# A minibinder against a halobacterial DUF433 protein

A tryptophan, the only one in the target's sequence, lies in a loop at the site examined here. The target is a DUF433 domain-containing protein from Halobacteria, possibly just one domain of it, and the site also takes in other loops and a helix near the C-terminus. The binder was a 91-residue minibinder. All structures were computed, and the effect of each mutation was judged from a prediction of the interface, without any measurement.

Target sequence: MSSTVQIVKTPDILHGKPRVEGTRVGVLQVGELVRQRQWSISEVADQLGLDDAQVRAATEYYDEHPELMDTLRAQKEARKRSVTQQSQAE

Starting binder sequence: QSLEEYLEKYFQDGDQELANLIVKVVIKKGYTLEDLEKLIKERGYDNALQYLAVAFYKYYKKKGDKEKAEKALKIIEKYSKYNYKKLLNEQ

Predicted structure:
Amino acid sequence: MSSTVQIVKTPDILHGKPRVEGTRVGVLQVGELVRQRQWSISEVADQLGLDDAQVRAATEYYDEHPELMDTLRAQKEARKRSVTQQSQAE
Amino acid sequence: QSLEEYLEKYFQDGDQELANLIVKVVIKKGYTLEDLEKLIKERGYDNALQYLAVAFYKYYKKKGDKEKAEKALKIIEKYSKYNYKKLLNEQ
């Protein structure tokens, strides 16, 4: 697979999280759909408005950076806990 | 705090579980489907907003508010560039 698709980090886009260049679609979201929910490449592309090469590049980055994905996942879980507390406040 | 400002802090990319939690909070804060549609018109129906719109639909459907559930569905149908039916068909 030719990798002309770039994965980039930009501080003011998705808080610097890795994303598909030219989009606001983060690598974590793509990788979770492909690897954890076992969606096909084309299903993810259709869902997120990407082409197949973009989904493959993001999934490859996801697979190659498991410690970063763990960190991003933990940060998302912290936001889920905070939002849950807000929903339980009066 | 605007809806957009809240979402920037707590809902940065698409995640249905997080969207479902977010919608409970924003509805308690007084945000409406009209606020959602205004944001869609200003920013576009992007990855994050598609998950949020589905979360609004599921919230009102679970509450038995058929009128607001139908309004949420009409918003999804009007603006979606994506195959939203897969997201709607989970529990």

Each trial mutated the working design, meaning the best binder up to that point, and was compared with it.

## Helix 2 and the ends of the binder

The first trial, D13S/L21R, ranked far worse. Binder Asp13, in the loop after helix 1, had only brushed target Leu14, Lys17 and Gln29, while Leu21 in helix 2 had rested against target Lys80. The mutant could not be placed on the target with confidence. An arginine beside that lysine might be repelled, but the loss could not be assigned to either mutation.

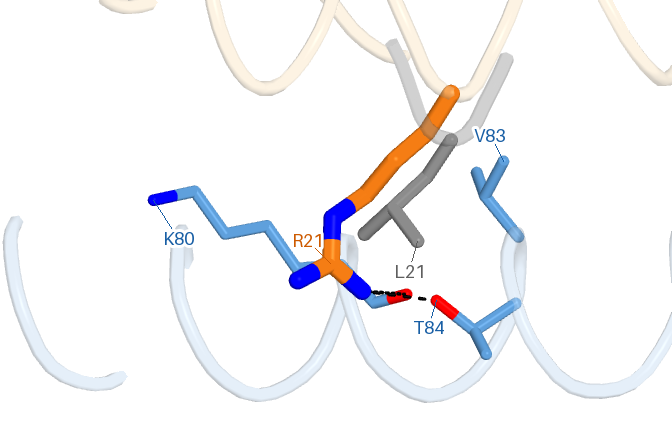
L21R near target Lys80, Val83 and Thr84, with the old side chain gray, the new one orange and target residues blue. The close-ups each come from a single predicted structure, whose polar contacts are dashed; the text counts only contacts that most of the models share.

With L21D alone, the modelled interface deteriorated. The aspartate formed a hydrogen bond to target Thr84 but gave up the leucine's contact with Lys80, and binder Glu17 stopped packing against that lysine too. Lysine has a long hydrocarbon stem beneath its charge, and covering it was apparently worth more than the new polar bond.

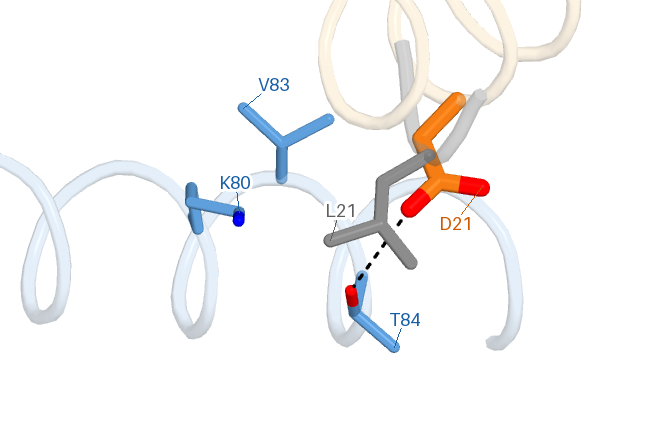
L21D with target Lys80, Val83 and Thr84.

K29E, farther along helix 2, ranked worse. Old and new side chains alike only grazed target Gln86, so direct contacts did not explain the result. Nearby, binder Tyr6 lost its packing against Gln86, and binder Lys28 its hydrogen bond to the backbone of target Ala89.

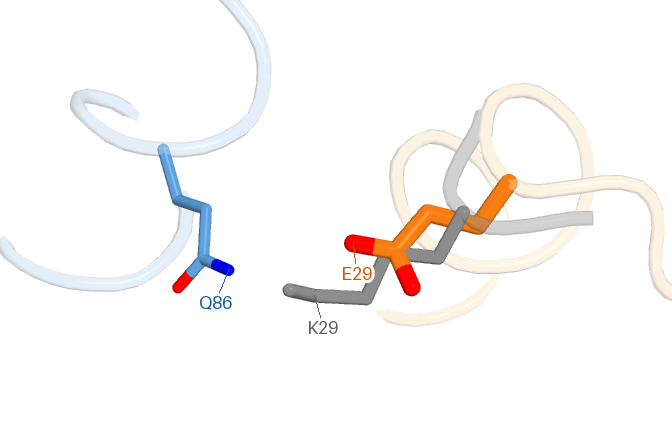
K29E beside target Gln86.

Y6F/K86F was expected to be a much weaker binder. In helix 1, Tyr6 had leaned on target Gln86 and hydrogen-bonded to it. In helix 6, binder Lys86 had lain against target Trp39 and formed a salt bridge with Glu43. Phenylalanine can supply neither polar interaction, but the mutant had no reliable placement, and the two losses could not be separated.

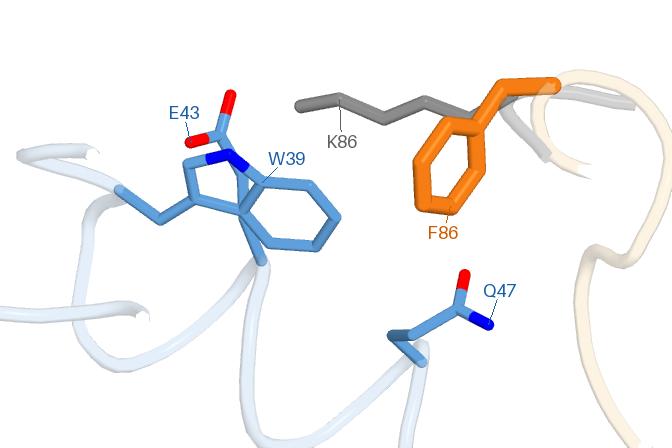
K86F with target Trp39, Glu43 and Gln47.

Under V25I, the modelled interface deteriorated. Like the valine, this helix 2 isoleucine met target Val83, Gln86 and Ser87. Its neighbors shifted, however: binder Leu18 and Leu21 gained contact with Val83, Ile22 lost it, and Tyr6 came away from Gln86. One extra carbon may have been enough to disturb a close fit.

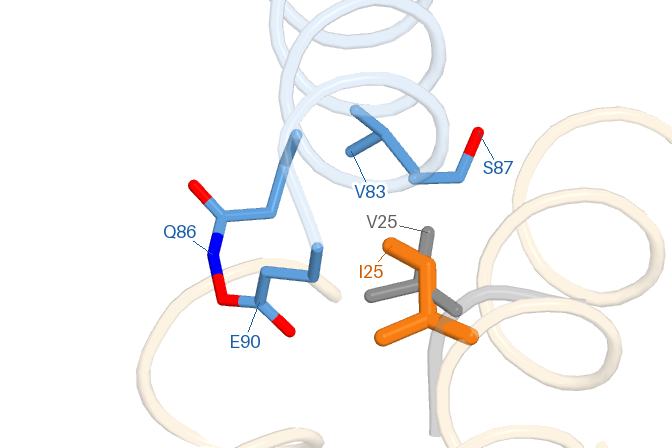
V25I among target Val83, Gln86, Ser87 and Glu90.

## Helix 4 and the surface facing Val83

Y51S, in helix 4, ranked worse. The tyrosine had made only glancing contact with target Gln29, Leu33, Gln47 and Leu48, and the serine kept no consistent contact. Neighboring binder Gln50 also lost its hydrogen bonding to target Gln47, suggesting that the ring helped hold this region in position.

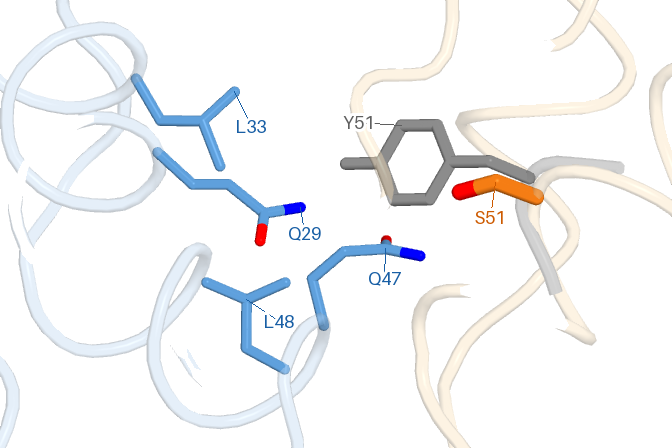
Y51S with target Gln29, Leu33, Gln47 and Leu48.

The helix 2 pair I22L/V25S ranked far worse. Leucine preserved the contact of position 22 with target Val83, whereas serine merely skimmed Val83 and Ser87, where the valine had fitted closely. Binder Tyr6 again lost its packing against target Gln86. The small, polar serine was the likelier cause, though it was not tested alone.

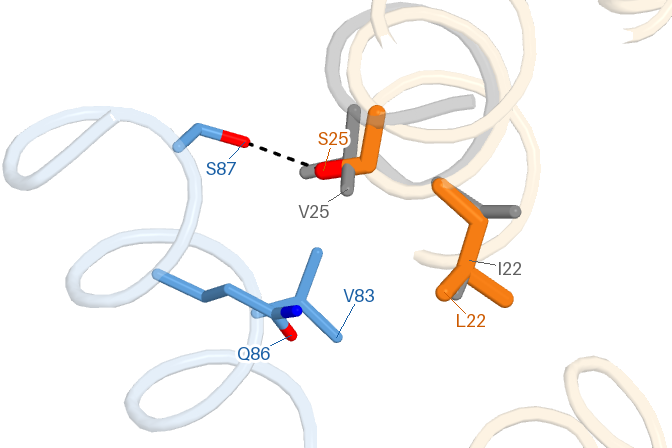
I22L/V25S facing target Val83, Gln86 and Ser87.

V25A was expected to be a weaker binder. Alanine hardly reached target Val83 and Ser87, binder Tyr6 lost its hold on target Gln86, and binder Lys28 lost its bond to target Ala89. Since both a larger and a smaller nonpolar residue had fallen short, valine's particular size and shape seemed to suit this spot.

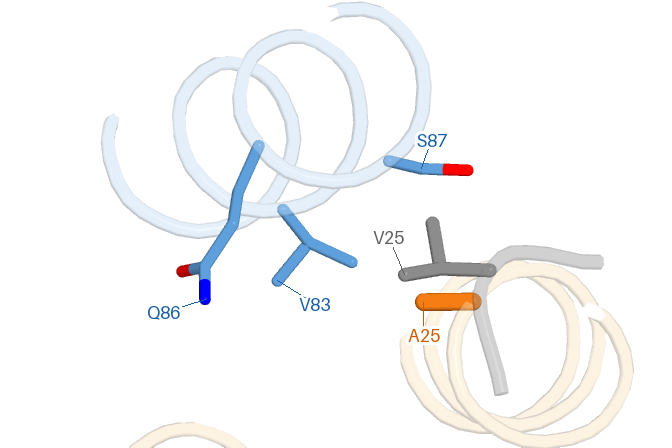
V25A facing target Val83, Gln86 and Ser87.

With G14F/N83S, both in binder loops, the modelled interface deteriorated sharply. Phenylalanine, like the glycine, scarcely met target Gln29. Serine gained hydrogen bonds to target Asp46 and Gln47, which the asparagine had only approached. Yet binder Asp15 lost its salt bridge to target Lys80, and binder Val25 slipped off target Val83 and Gln86. Replacing a flexible glycine may have strained its loop, but neither mutation was isolated.

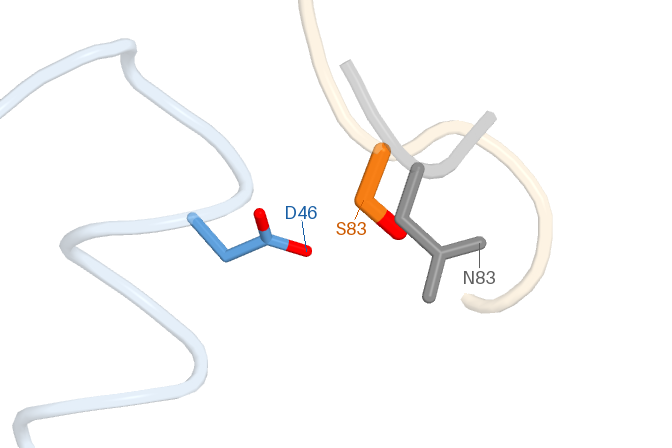
N83S beside target Asp46.

## The loop between helices 1 and 2

Q12F/V25K ranked worse. Binder Gln12 had hydrogen-bonded to target His15 and Lys17 and lain against His15 and Arg79. Phenylalanine, which has no polar group, found no lasting contact. Lysine at position 25 kept only target Val83 of the valine's partners, and binder Tyr6 once more left target Gln86. Either mutation could have been responsible.

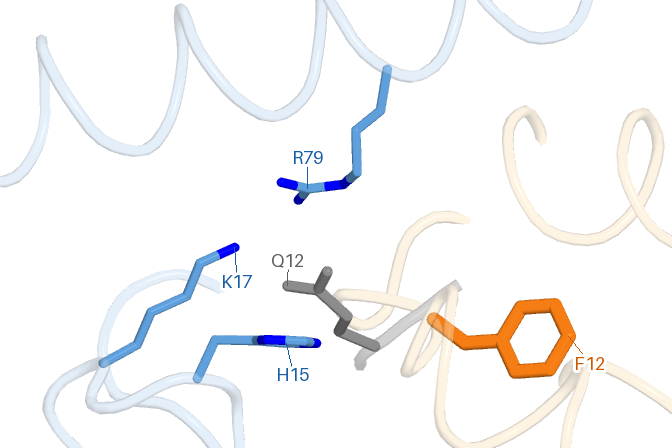
Q12F near target His15, Lys17 and Arg79.

With Q12Y/Q16E, the modelled interface improved. The tyrosine nestled against target Leu14, His15 and Arg79 and hydrogen-bonded to Lys17 and Arg79, offering a broad ring together with a polar tip. In helix 2, Glu16 formed a salt bridge with target Arg37, where the glutamine had lacked a regular partner. Binder Asp13 also gained salt bridges to target Lys76 and Arg79, and the backbone of binder Tyr10 bonded to Arg79. The credit belonged to the pair, and both mutations entered the working design.

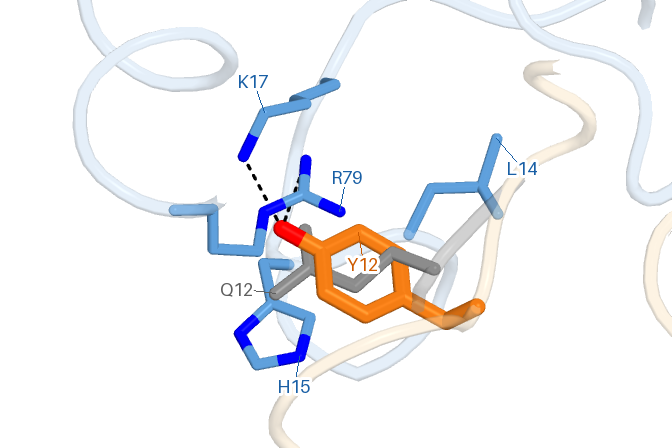
Q12Y among target Leu14, His15, Lys17 and Arg79.

Y12N ranked worse than this new working design. Asparagine hydrogen-bonded to target His15 and Lys17 but lost the tyrosine's contacts with Leu14 and Arg79. The link from binder Tyr10 to Arg79 and the bridge from binder Asp13 to target Lys76 also disappeared. With Glu16 still present, this suggested that the tyrosine mattered in its own right, probably through its reach and surface area.

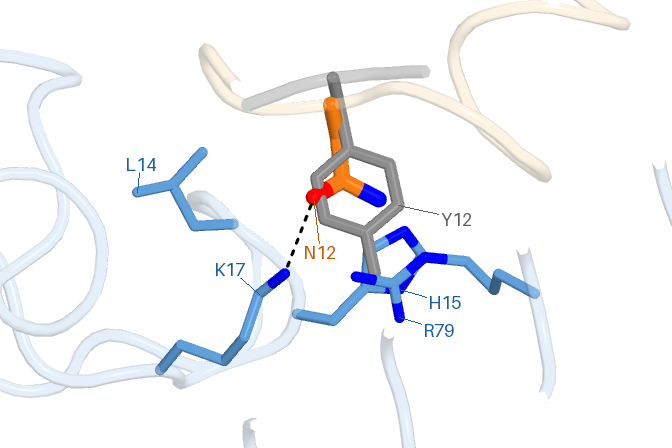
Y12N among target Leu14, His15, Lys17 and Arg79.

L18A, just beyond the loop in helix 2, was expected to be a far weaker binder. Leucine had pressed against target Lys80, while alanine made no stable contact, and the backbone bond from binder Tyr10 to target Arg79 was lost. As at position 21, a sizeable nonpolar side chain against this lysine appeared important.

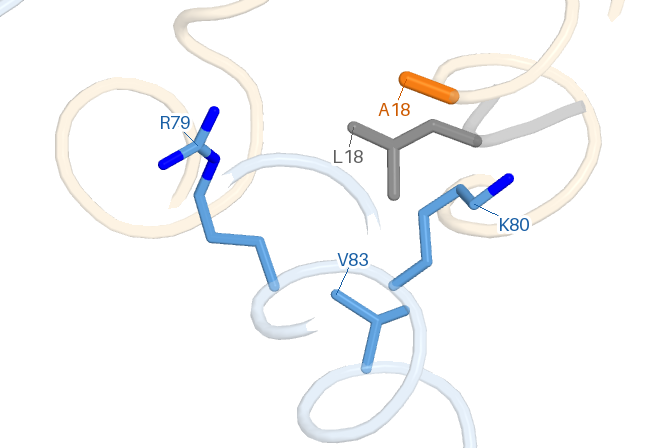
L18A with target Arg79, Lys80 and Val83.

D15K caused a large deterioration in the modelled interface. The loop aspartate had formed salt bridges with target Lys76 and Lys80. The incoming lysine still touched Lys76 but could make neither bridge, and binder Tyr12 lost its hydrogen bond to target Lys17. Placing a positive charge among positive charges probably turned attraction into repulsion.

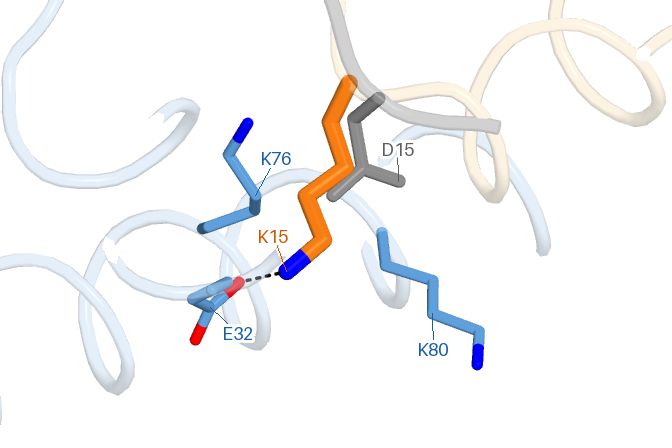
D15K with target Glu32, Lys76 and Lys80.

D13E ranked better and was carried into the working design. Glutamate made the same salt bridges to target Lys76 and Arg79 as aspartate had, so the contacts alone did not explain the gain. Its extra methylene may have let the carboxylate reach those partners more comfortably.

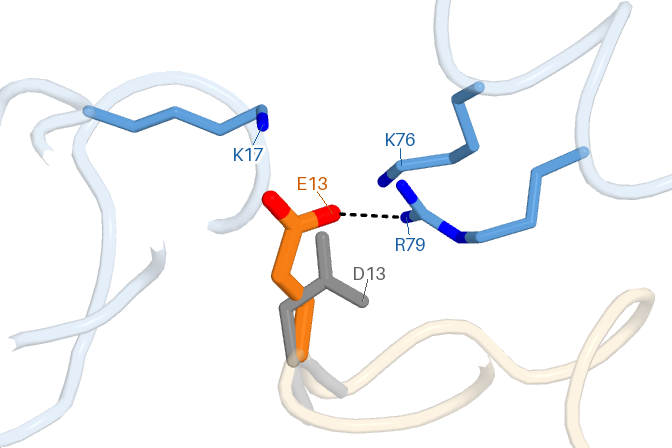
D13E with target Lys17, Lys76 and Arg79.

## Polar contacts across the site

With N47I/Q50I, in helix 4, the modelled interface deteriorated. Binder Asn47 had touched target Val25 and hydrogen-bonded to target Gln29, and binder Gln50 had bonded to target Gln47, including its backbone. Ile47 made only faint contact and Ile50 none that persisted. Binder Asp46 gained a salt bridge to target Arg24, though binder Arg43 also drew near that like charge. The pair appeared to give up hydrogen bonds without earning nonpolar packing in return.

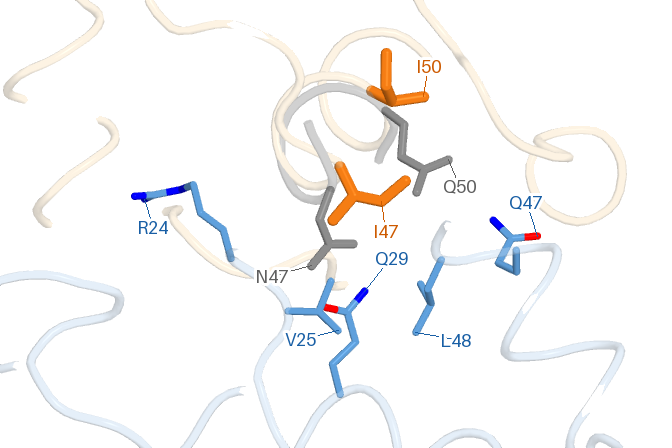
N47I/Q50I with target Arg24, Val25, Gln29, Gln47 and Leu48.

Y10F/Y12N ranked far worse. Tyr10, in helix 1, had rested on target Arg79 and Val83 and made a backbone hydrogen bond to Arg79, whereas phenylalanine sat only loosely there. Asn12 touched target Leu14 and bonded to His15 but lacked the tyrosine's hold on Lys17 and Arg79. The drop exceeded that for Y12N alone, hinting that the Tyr10 hydroxyl mattered, although the working design had changed in between.

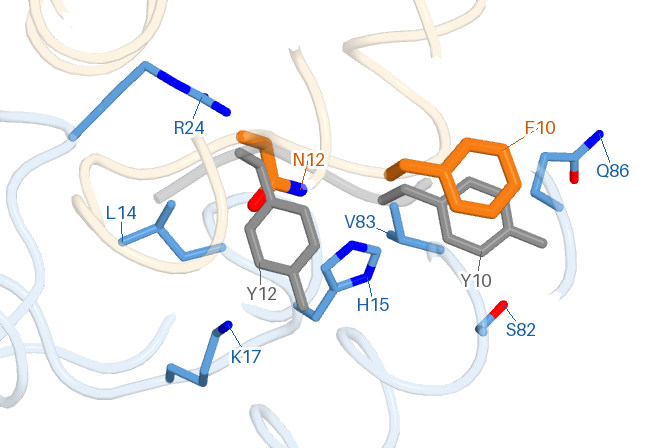
Y10F/Y12N with target Leu14, His15, Lys17, Arg24, Ser82, Val83 and Gln86.

E8D/E13L was expected to be a much weaker binder. In helix 1, Asp8 preserved the backbone hydrogen bond to target His15. Leu13 traded the glutamate's salt bridges with target Lys76 and Arg79 for packing against Leu14 and Lys17, and binder Tyr12 lost its bond to Lys17. The missing charge was the more plausible cause, though E8D may have contributed.

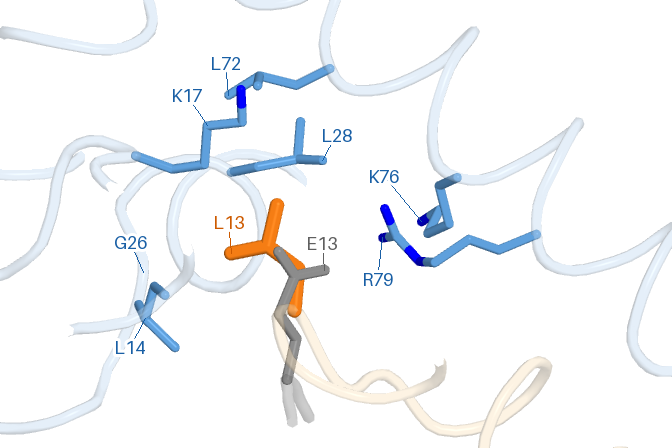
E13L with target Leu14, Lys17, Gly26, Leu28, Leu72, Lys76 and Arg79.

K86R left the modelled interface essentially unchanged and was not adopted. In the working design, binder Lys86 lay against target Trp39 and Glu43. Arginine kept the tryptophan contact and formed a salt bridge with the glutamate. Either long, positive side chain seemed able to serve beside this ring and its acidic neighbor.

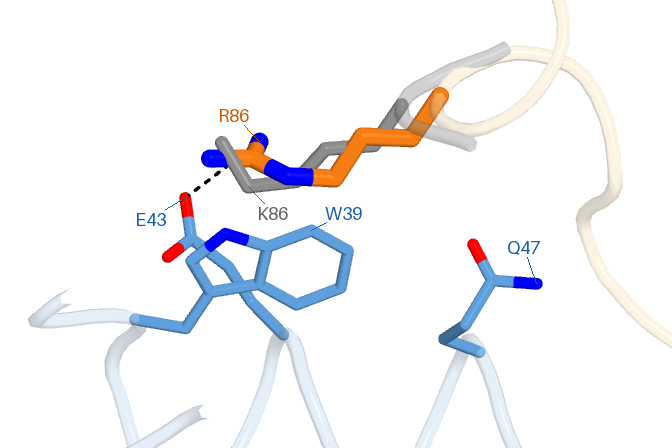
K86R with target Trp39, Glu43 and Gln47.

## The interface as a whole

The best design overall carried Q12Y/D13E/Q16E. It ranked far better than the starting binder, and its interface was predicted with confidence.

Final binder sequence: QSLEEYLEKYFYEGDEELANLIVKVVIKKGYTLEDLEKLIKERGYDNALQYLAVAFYKYYKKKGDKEKAEKALKIIEKYSKYNYKKLLNEQ

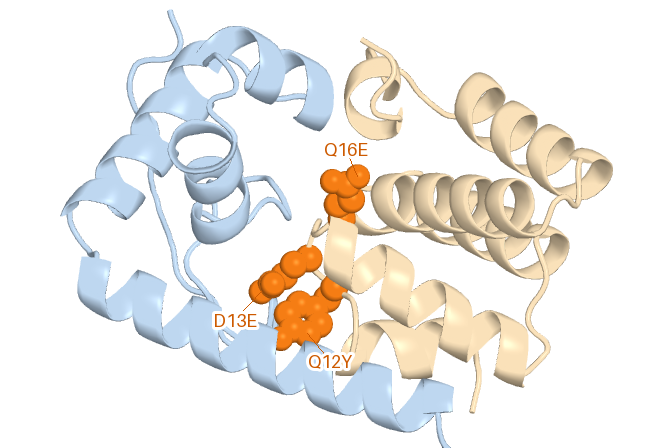
The whole final complex, with the target pale blue, the binder pale orange and side chains that differ from the start as orange spheres.

Against this target, the predictions favored an acidic binder loop facing the basic patch of Lys76, Arg79 and Lys80, with glutamate at binder position 13 and aspartate at 15. Beside them, they favored tyrosine at 12, whose ring and hydroxyl could engage target Leu14, His15, Lys17 and Arg79. Binder Glu16 added a salt bridge to target Arg37, though its separate value was never tested.

Along the target's C-terminal helix, the preference was for closely fitted nonpolar side chains: binder Leu18 and Leu21 against the stem of Lys80, and binder Val25 against Val83, Gln86 and Ser87. Binder Tyr6, Tyr10 and Ile22 completed that surface, on evidence from paired mutations only. Elsewhere, the favored designs kept hydrogen-bonding residues at binder positions 47 and 50, tyrosine at 51, and lysine or arginine at 86 beside target Trp39 and Glu43.

The predictions argued against reversing the charge at binder position 15 or 29, shrinking Leu18 or Tyr51, putting a charge at 21, or changing the size of Val25. Replacing polar contacts with purely nonpolar side chains also fared poorly in the pairs tried, and a new hydrogen bond or salt bridge was no guarantee of a better rank when established contacts were lost along the way.